Interviewer: The target is an HNH endonuclease family protein from Dietzia, possibly just one domain of it: MDRSAAGCEVSTGILVDPYTGRLVDAGVTGVRGIHVDHIYPLAAAWDLGAWRWRPERRAAFANDVDRNLLAVIGSVNSAKGDATPEDWMPPDVARHCFYAARYLTAAIAYGLPVTNADHQVLAKAVSRCPVGD

The starting antibody Fv, with heavy (H:) and light (L:) chains each numbered sequentially, is: VH: QVQLQQSGAELVRPGASVTLSCKASGYTFTRRAMHWVKQTPVHGLEWIGTIRPGADYTAYNQKFKGKAILTAGKSSSTAYMELRSLTSEDSAVYYCTGTWNDGLYWGQGTLVTVSA VL: DVVMTQTPLSLPVSLGDQASISCRSSQSLLDPIRPNALHWYLQKPGQSPNLLIYKISNRASGVPDRFSGSGSGTDFTLKISRVEAEDLGVYFCSQSASRPLTFGGGTKLEIK

The predicted pose of the binder on its target:
């Protein structure tokens, strides 16, 4: 499944987990095994500047299906928690380019900072992105 | 087992500065915000400010801007608060806190006594 | 600043009594990023505060099930179903939905 799940149901019984690449049959595991993840974590965003935003902007960020929400395997989401890239990256290295692009897109769209330590991790991840394929 | 170990009591003169420390263990230091809180009988519990370690990001209660400076050492997992230009109004117990699910877990506190 | 008002300020009880402590905020604590950001702490004599209840109703690790929290918006309650001697001290509510973080003035639970 290629959909963010914030406010959406899983449209089929099959999810390709964006962080591991694994196929998950939601018809077998149930929807409880699938979480909605905030790519740029809510707790990090709050700490790093979102607390100053108007409530409407905070709501837009929290519900931004296109930029900041993913349907993911629950155990992978739990391992991520509210970690930024310094402290957590997807387990599958093949997914690092995707994750870094999404994280940076959300940060830019909302004017959220990227720390020096997170930047170093994200830059390494971007180096794995395909070039001119 | 999250633990916050604060530095010992301070007896200081008016006009001086003091730096309090808070060593964290039992969690990833950079994953959570840390807060400093002042406790006095008159004003109760007052939030001083927040640091997110490694981010060099701080936010202060306006009442303590210029009074308190928050820093952290990532390699030592230690947060610091400098209190400047001490007066008797700065005599208090000061806590460092970590966060878990937005709730606070507290160090043991550091008593600061400002006396001529 | 969000003002947190606790009642009562002092709550004398007998062991085994039910106790109830109220906390009211001067504005709603609903937030899209930090929902349910109302917490309870117990400061026992000579100790620092300890987390008791987080996010309105969730007990912290090791907190007995005789403690429960409830409420929404601006009106929150901590209940102790059967007070024990170890429950003595000052109870604080706190909000983290808005900065500055603010605390209630405390409720002293004491045995008659």
């Amino acid at each position: 499944m290629d959909r963010s799940a914030a406010g959406c149901e899983v449209s089929t019984g099959i999810l390709v987990d964006p962080y591991t690449g694994r196929l998950v049959d939601a018809g077998v595991t149930g929807v409880r095994g699938i979480h909605v993840d905030h790519i740029y974590p809510l707790a990090a965003a709050w700490d790093l500047g979102a607390w100053r935003w108007r409530p409407e902007r905070r709501a837009a960020f929290a519900n931004d299906v296109d930029r900041n929400l993913l349907a993911v395997i629950g155990s992978v989401n739990s391992a991520k928690g509210d970690a930024t890239p310094e402290d957590w990256m997807p387990p599958d290295v093949a997914r690092h380019c995707f994750y870094a692009a999404r994280y940076l897109t959300a940060a830019i769209a909302y004017g959220l900072p990227v720390t020096n330590a997170d930047h170093q991790v994200l830059a390494k991840a971007v180096s794995r992105c395909p070039v001119g394929d | 087992q999250v633990q916050l170990q604060q530095s010992g009591a301070e007896l200081v003169r008016p006009g001086a500065s003091v730096t309090l420390s808070c060593k964290a263990s039992g969690y990833t230091f950079t994953r959570r915000a840390m807060h400093w809180v002042k406790q006095t009988p008159v004003h109760g519990l007052e939030w001083i400010g927040t640091i997110r370690p490694g981010a060099d990001y701080t936010a202060y209660n306006q009442k303590f801007k210029g009074k308190a400076i928050l820093t952290a050492g990532k390699s030592s997992s230690t947060a610091y608060m400098e209190l400047r230009s001490l007066t008797s109004e700065d005599s208090a117990v000061y806590y460092c806190t970590g966060t878990w699910n937005d709730g606070l877990y507290w160090g043991q506190g550091t008593l600061v006594t400002v006396s001529a | 600043d969000v003002v947190m008002t606790q009642t009562p300020l002092s709550l004398p009880v007998s062991l085994g009594d039910q106790a109830s402590i109220s906390c009211r905020s001067s504005q709603s604590l609903l937030d899209p990023i930090r929902p349910n950001a109302l917490h309870w702490y117990l400061q026992k004599p000579g100790q620092s505060p300890n987390l008791l209840i987080y996010k309105i109703s969730n007990r912290a690790s090791g907190v007995p099930d005789r403690f429960s929290g409830s409420g929404s918006g601006t009106d929150f309650t901590l209940k102790i179903s059967r007070v024990e001697a170890e429950d003595l001290g000052v109870y604080f509510c706190s909000q983290s939905a808005s900065r500055p973080l603010t605390f209630g003035g405390g409720t002293k639970l004491e045995i008659k």

Designer: The structures and binding effects here, however plausible, are computed predictions rather than measurements.

Interviewer: Suppose L:R34N is introduced into the binder. What happens to binding?

Designer: It likely weakens, so the starting design remains the baseline. This CDR-L1 arginine rests against the target's W46. Asparagine does too, and L:I33 gains a contact with target A62, so the contacts don't explain the decline.

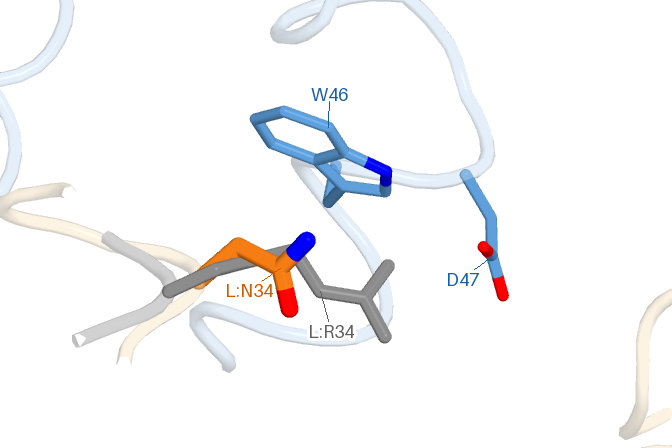
L:R34N near target W46 and D47, with the old side chain gray, the new one orange and target residues blue. Each close-up shows one of several predicted models, with close polar atoms joined by dashes; only those that persist from model to model count as bonds in the text.

Interviewer: Would you expect H:R52Q to destabilise the complex?

Designer: Yes, severely, according to the prediction. In CDR-H2, H:R52 forms a salt bridge with target D47 and lies against A44, D47 and L48. Glutamine is shorter and neutral, and no reliable pose emerges for it. Losing the charge pair is a plausible cause.

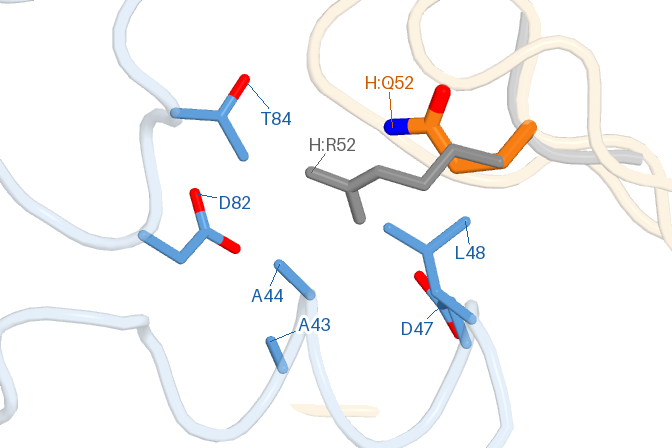
H:R52Q overlaid on the baseline pose, with target residues including A44, D47 and L48.

Interviewer: Tighter or looser binding after L:R99P?

Designer: Looser, as modelled. This CDR-L3 arginine pairs with target D47 and leans on W51. Proline contacts the target's W46 and W51, while L:R34 picks up a bridge to D47. Proline offers no polar group and constrains the backbone, and either might outweigh that packing.

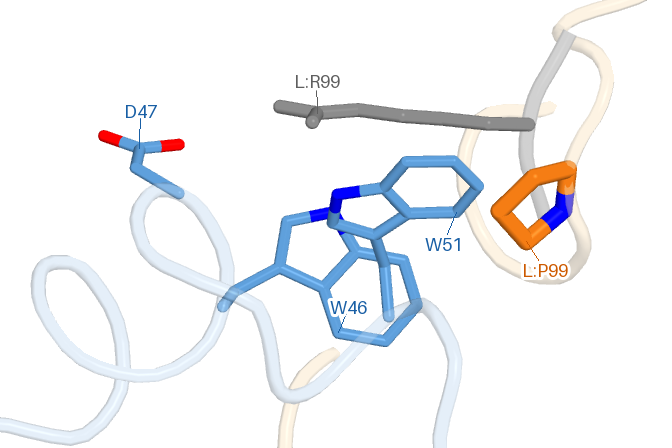
L:R99P beside target W46, D47 and W51.

Interviewer: Suppose the binder carries L:R34L. What follows?

Designer: Binding probably weakens. Leucine keeps the contact with target W46, but H:R31 loses its hydrogen bond to the backbone of target K80. Since both a polar and a hydrophobic replacement fall short, arginine's reach or charge may matter here.

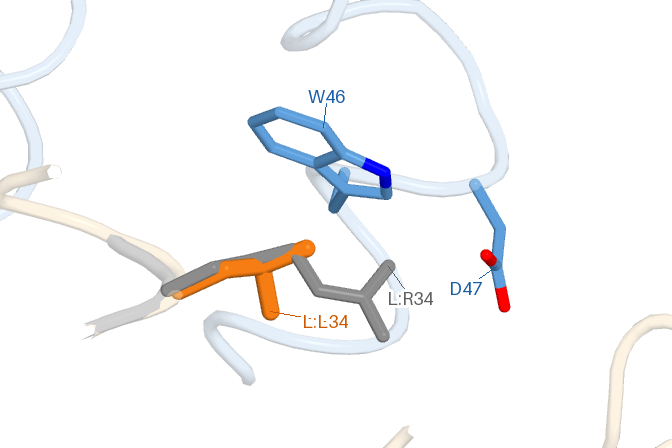
L:R34L with target W46 and D47.

Interviewer: Is H:R52L likely to destabilise the complex?

Designer: Yes, the predicted loss is large. Leucine could in principle pack against the target's A44 and L48, but it cannot replace arginine's salt bridge to D47. This candidate has no dependable pose, which suggests hydrophobic bulk alone is insufficient.

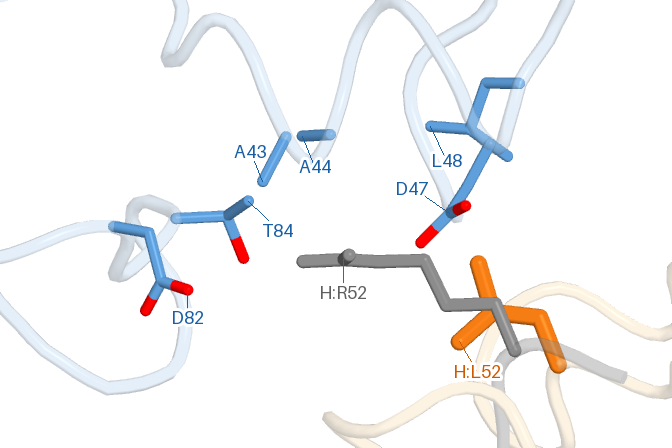
H:R52L among target residues including A44, D47 and L48.

Interviewer: Tighter or looser with H:T30G/L:S98Y?

Designer: Looser, by prediction. In CDR-H1, H:T30 touches target E86 and hydrogen-bonds to D87, whereas glycine makes no lasting contact. In CDR-L3, L:S98 only grazes target W46, and tyrosine merely brushes W46 and R58. L:I33 also gains a contact with target W53. The lost threonine contacts may be the cost, but neither mutation is isolated.

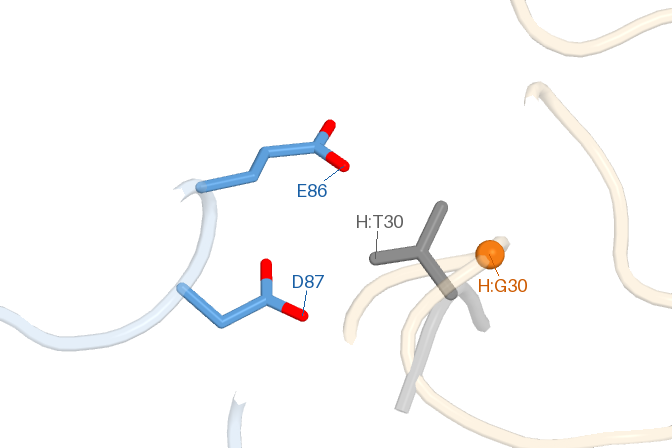
H:T30G beside target E86 and D87.

Interviewer: Suppose H:Y57T/L:L30V goes in. How does binding respond?

Designer: It likely improves, and this candidate becomes the baseline. The CDR-H2 tyrosine lies against target D47 and L48 and hydrogen-bonds to W51. The smaller threonine keeps only the L48 contact. In CDR-L1, neither L:L30 nor its replacement steadily touches the target. The contacts don't account for the gain, and neither mutation can take sole credit.

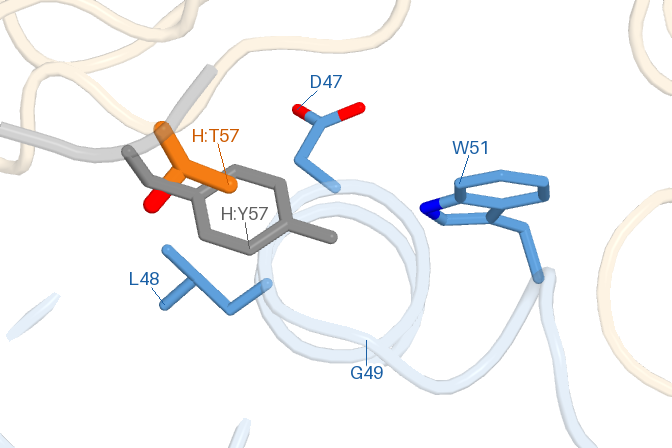
H:Y57T with target D47, L48, G49 and W51.

Interviewer: Would you expect H:R52Q/L:R99K to destabilise that new baseline?

Designer: Yes, the complex is likely far less stable. Both arginines form salt bridges with target D47. Lysine preserves one positive charge, but glutamine removes the other, and the binder cannot be placed with confidence. H:R52Q is already damaging alone in the starting design, so this says little about the lysine.

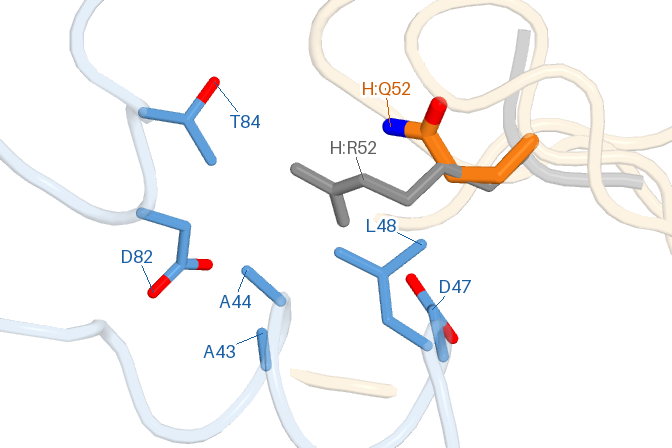
H:R52Q superimposed on the baseline pose, near target A44, D47 and L48.

Interviewer: Does L:D31L make binding tighter or looser?

Designer: Much looser, the prediction says. This CDR-L1 aspartate pairs with the target's R58. Leucine is broadly similar in shape but uncharged, and it yields no trustworthy pose. I infer that R58 favors an acidic partner.

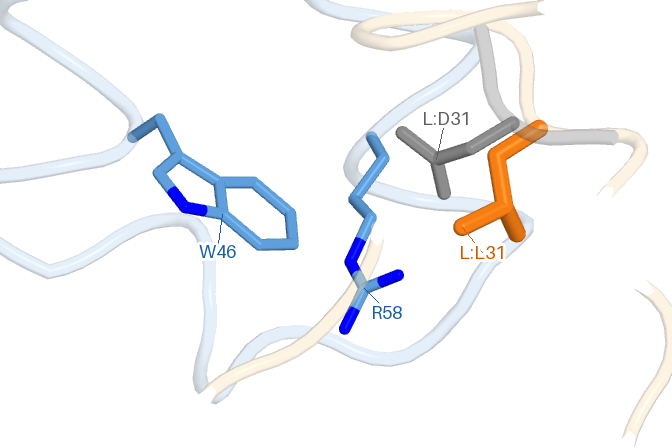
L:D31L next to target W46 and R58.

Interviewer: What happens to binding if L:P35G is introduced?

Designer: It likely improves, so the mutation joins the baseline. Neither proline nor glycine holds a steady target contact at this CDR-L1 position, but nearby L:D31 now packs against target R58 as well as pairing with its charge. A more flexible backbone may let the loop settle closer.

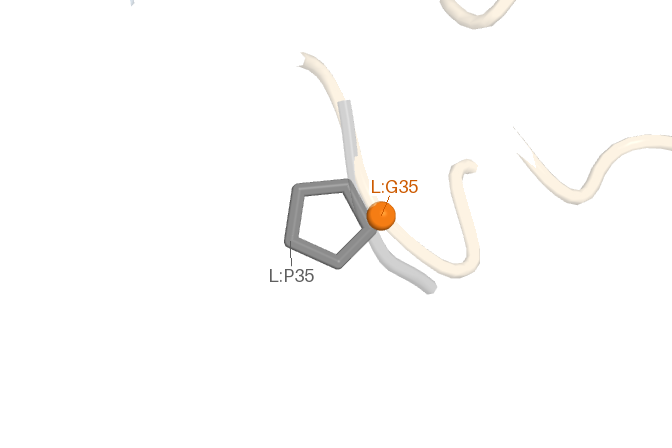
L:P35G, with no target residue close enough to be drawn.

Interviewer: Should L:R99D destabilise the complex?

Designer: Yes, it is expected to do so markedly. Aspartate still touches target W51, but the bridge to D47 goes and the pose shifts. H:R31 trades packing for a salt bridge at target D87, gains a T84 contact and loses its hydrogen bond to the A79 backbone. H:R32 pairs with target D82, and H:T30 loses its bond to D87. Repulsion between the new aspartate and D47 may drive the rearrangement.

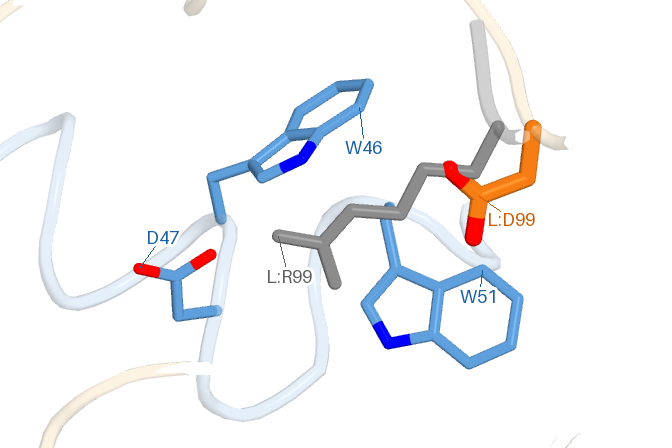
L:R99D alongside target W46, D47 and W51.

Interviewer: Tighter or looser after L:S96Q?

Designer: Neither, really, in the prediction, so the baseline stays. Serine and the longer glutamine both just skim target W46 from CDR-L3. Elsewhere, H:R32 gains a salt bridge to target D82 while H:R31 loses its bond to the A79 backbone, changes that may offset each other.

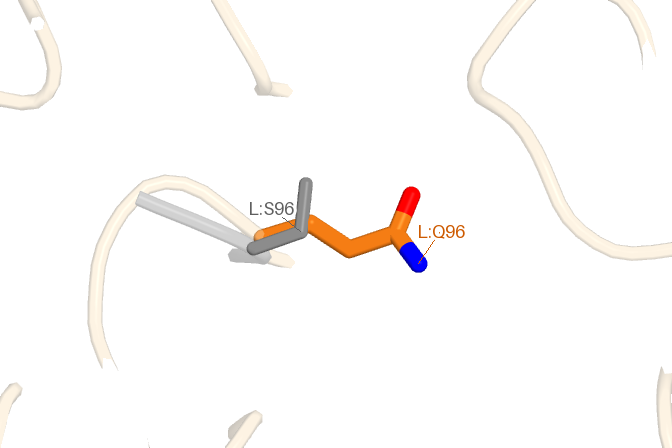
L:S96Q, with no target residue near enough to show.

Interviewer: Suppose the mutation is H:R52D. What then?

Designer: Binding probably weakens greatly. Arginine's bridge to target D47 and its packing against A44 and L48 come from a long, positive side chain. Aspartate is short and would presumably repel D47. No convincing pose results, as with glutamine and leucine here.

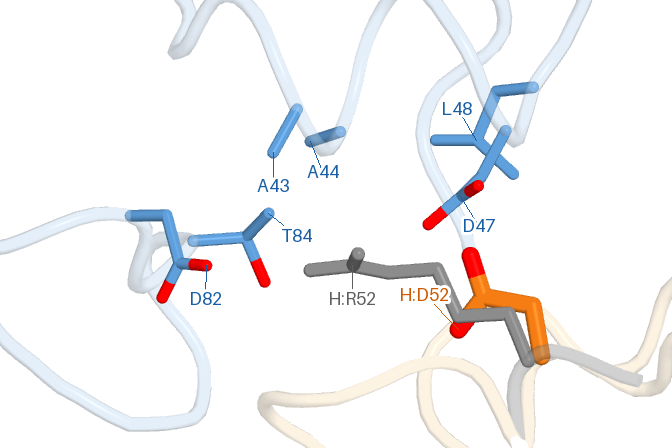
H:R52D laid onto the baseline pose, with target residues including A44, D47 and L48.

Interviewer: Would you expect a less stable complex with H:R31N/L:R99K?

Designer: Yes, it is likely destabilised. In CDR-H1, H:R31 hydrogen-bonds to the target backbone at A79 and K80 and rests on A83 and D87. Asparagine bonds to T84 and D87 instead. L:K99 keeps the contact with target W51 but misses the D47 bridge, despite its charge. H:R32 gains a bridge to target D82, while the H:T30 bond to D87 and the H:K74 bridge to E86 disappear. Either mutation, or both, could be responsible.

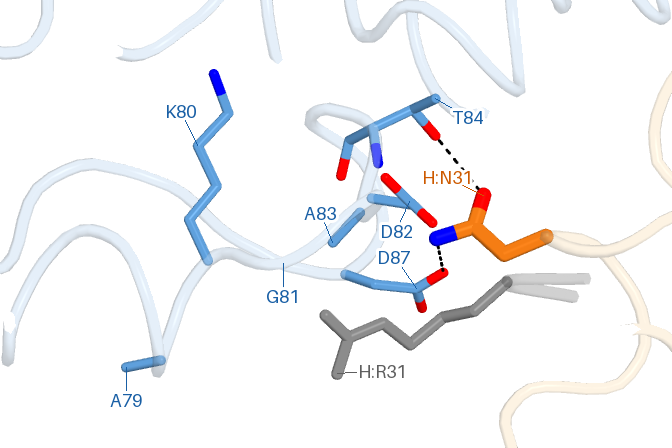
H:R31N among target residues including A79, K80, A83, T84 and D87.

Interviewer: Tighter or looser with L:R99Y?

Designer: Tighter, as computed, and it enters the baseline. Tyrosine gives up the bridge to target D47 but packs against both W46 and W51 and hydrogen-bonds to W46. H:T57 gains a bond to the D47 backbone. H:R31 gains a bridge to target D82 but loses its A79 bond, and H:T30 loses its bond to D87. Proline also touches both tryptophans, so the advantage may lie in tyrosine's aromatic ring and hydrogen bond.

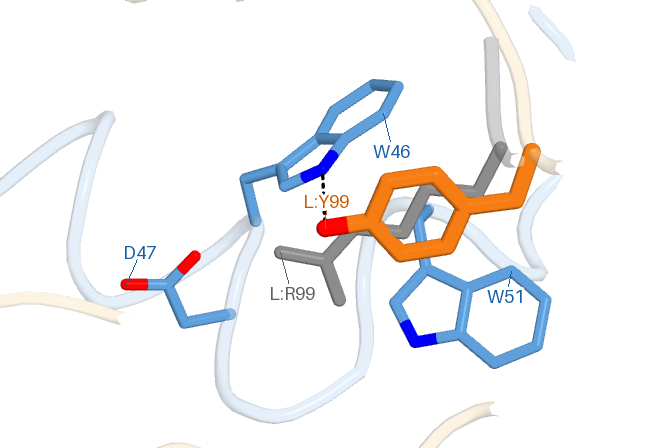
L:R99Y with target W46, D47 and W51.

Interviewer: Which candidate is best overall?

Designer: The one carrying H:Y57T/L:L30V/L:P35G/L:R99Y. It is predicted to bind far better than the start, with a confidently modelled interface. Its sequence is: VH: QVQLQQSGAELVRPGASVTLSCKASGYTFTRRAMHWVKQTPVHGLEWIGTIRPGADTTAYNQKFKGKAILTAGKSSSTAYMELRSLTSEDSAVYYCTGTWNDGLYWGQGTLVTVSA VL: DVVMTQTPLSLPVSLGDQASISCRSSQSLVDPIRGNALHWYLQKPGQSPNLLIYKISNRASGVPDRFSGSGSGTDFTLKISRVEAEDLGVYFCSQSASYPLTFGGGTKLEIK

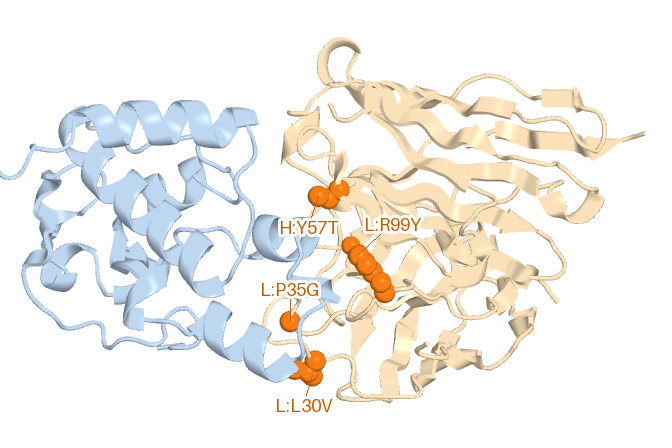
The whole final complex, target pale blue and binder pale orange, with side chains that differ from the start as orange spheres.

Interviewer: What does this target want from a binder?

Designer: The predictions favor two charge pairs above all: arginine H:R52 against target D47, and aspartate L:D31 against target R58. The target's W46 and W51 suit the tyrosine at L:Y99, which combines aromatic packing with a hydrogen bond. Nonpolar L:P32, L:I33 and H:A59 pack on the same helical region, and L:R34 does better as arginine than as asparagine or leucine. Basic H:R31 and framework H:K74 meet the target's acidic loop at D82 and E86, though their separate contributions are untested.

The predictions also favor flexible L:G35, and the smaller H:T57 and L:V30 as a pair. They argue against removing either main charge pair, placing an acid opposite target D47, or putting proline in place of L:Y99.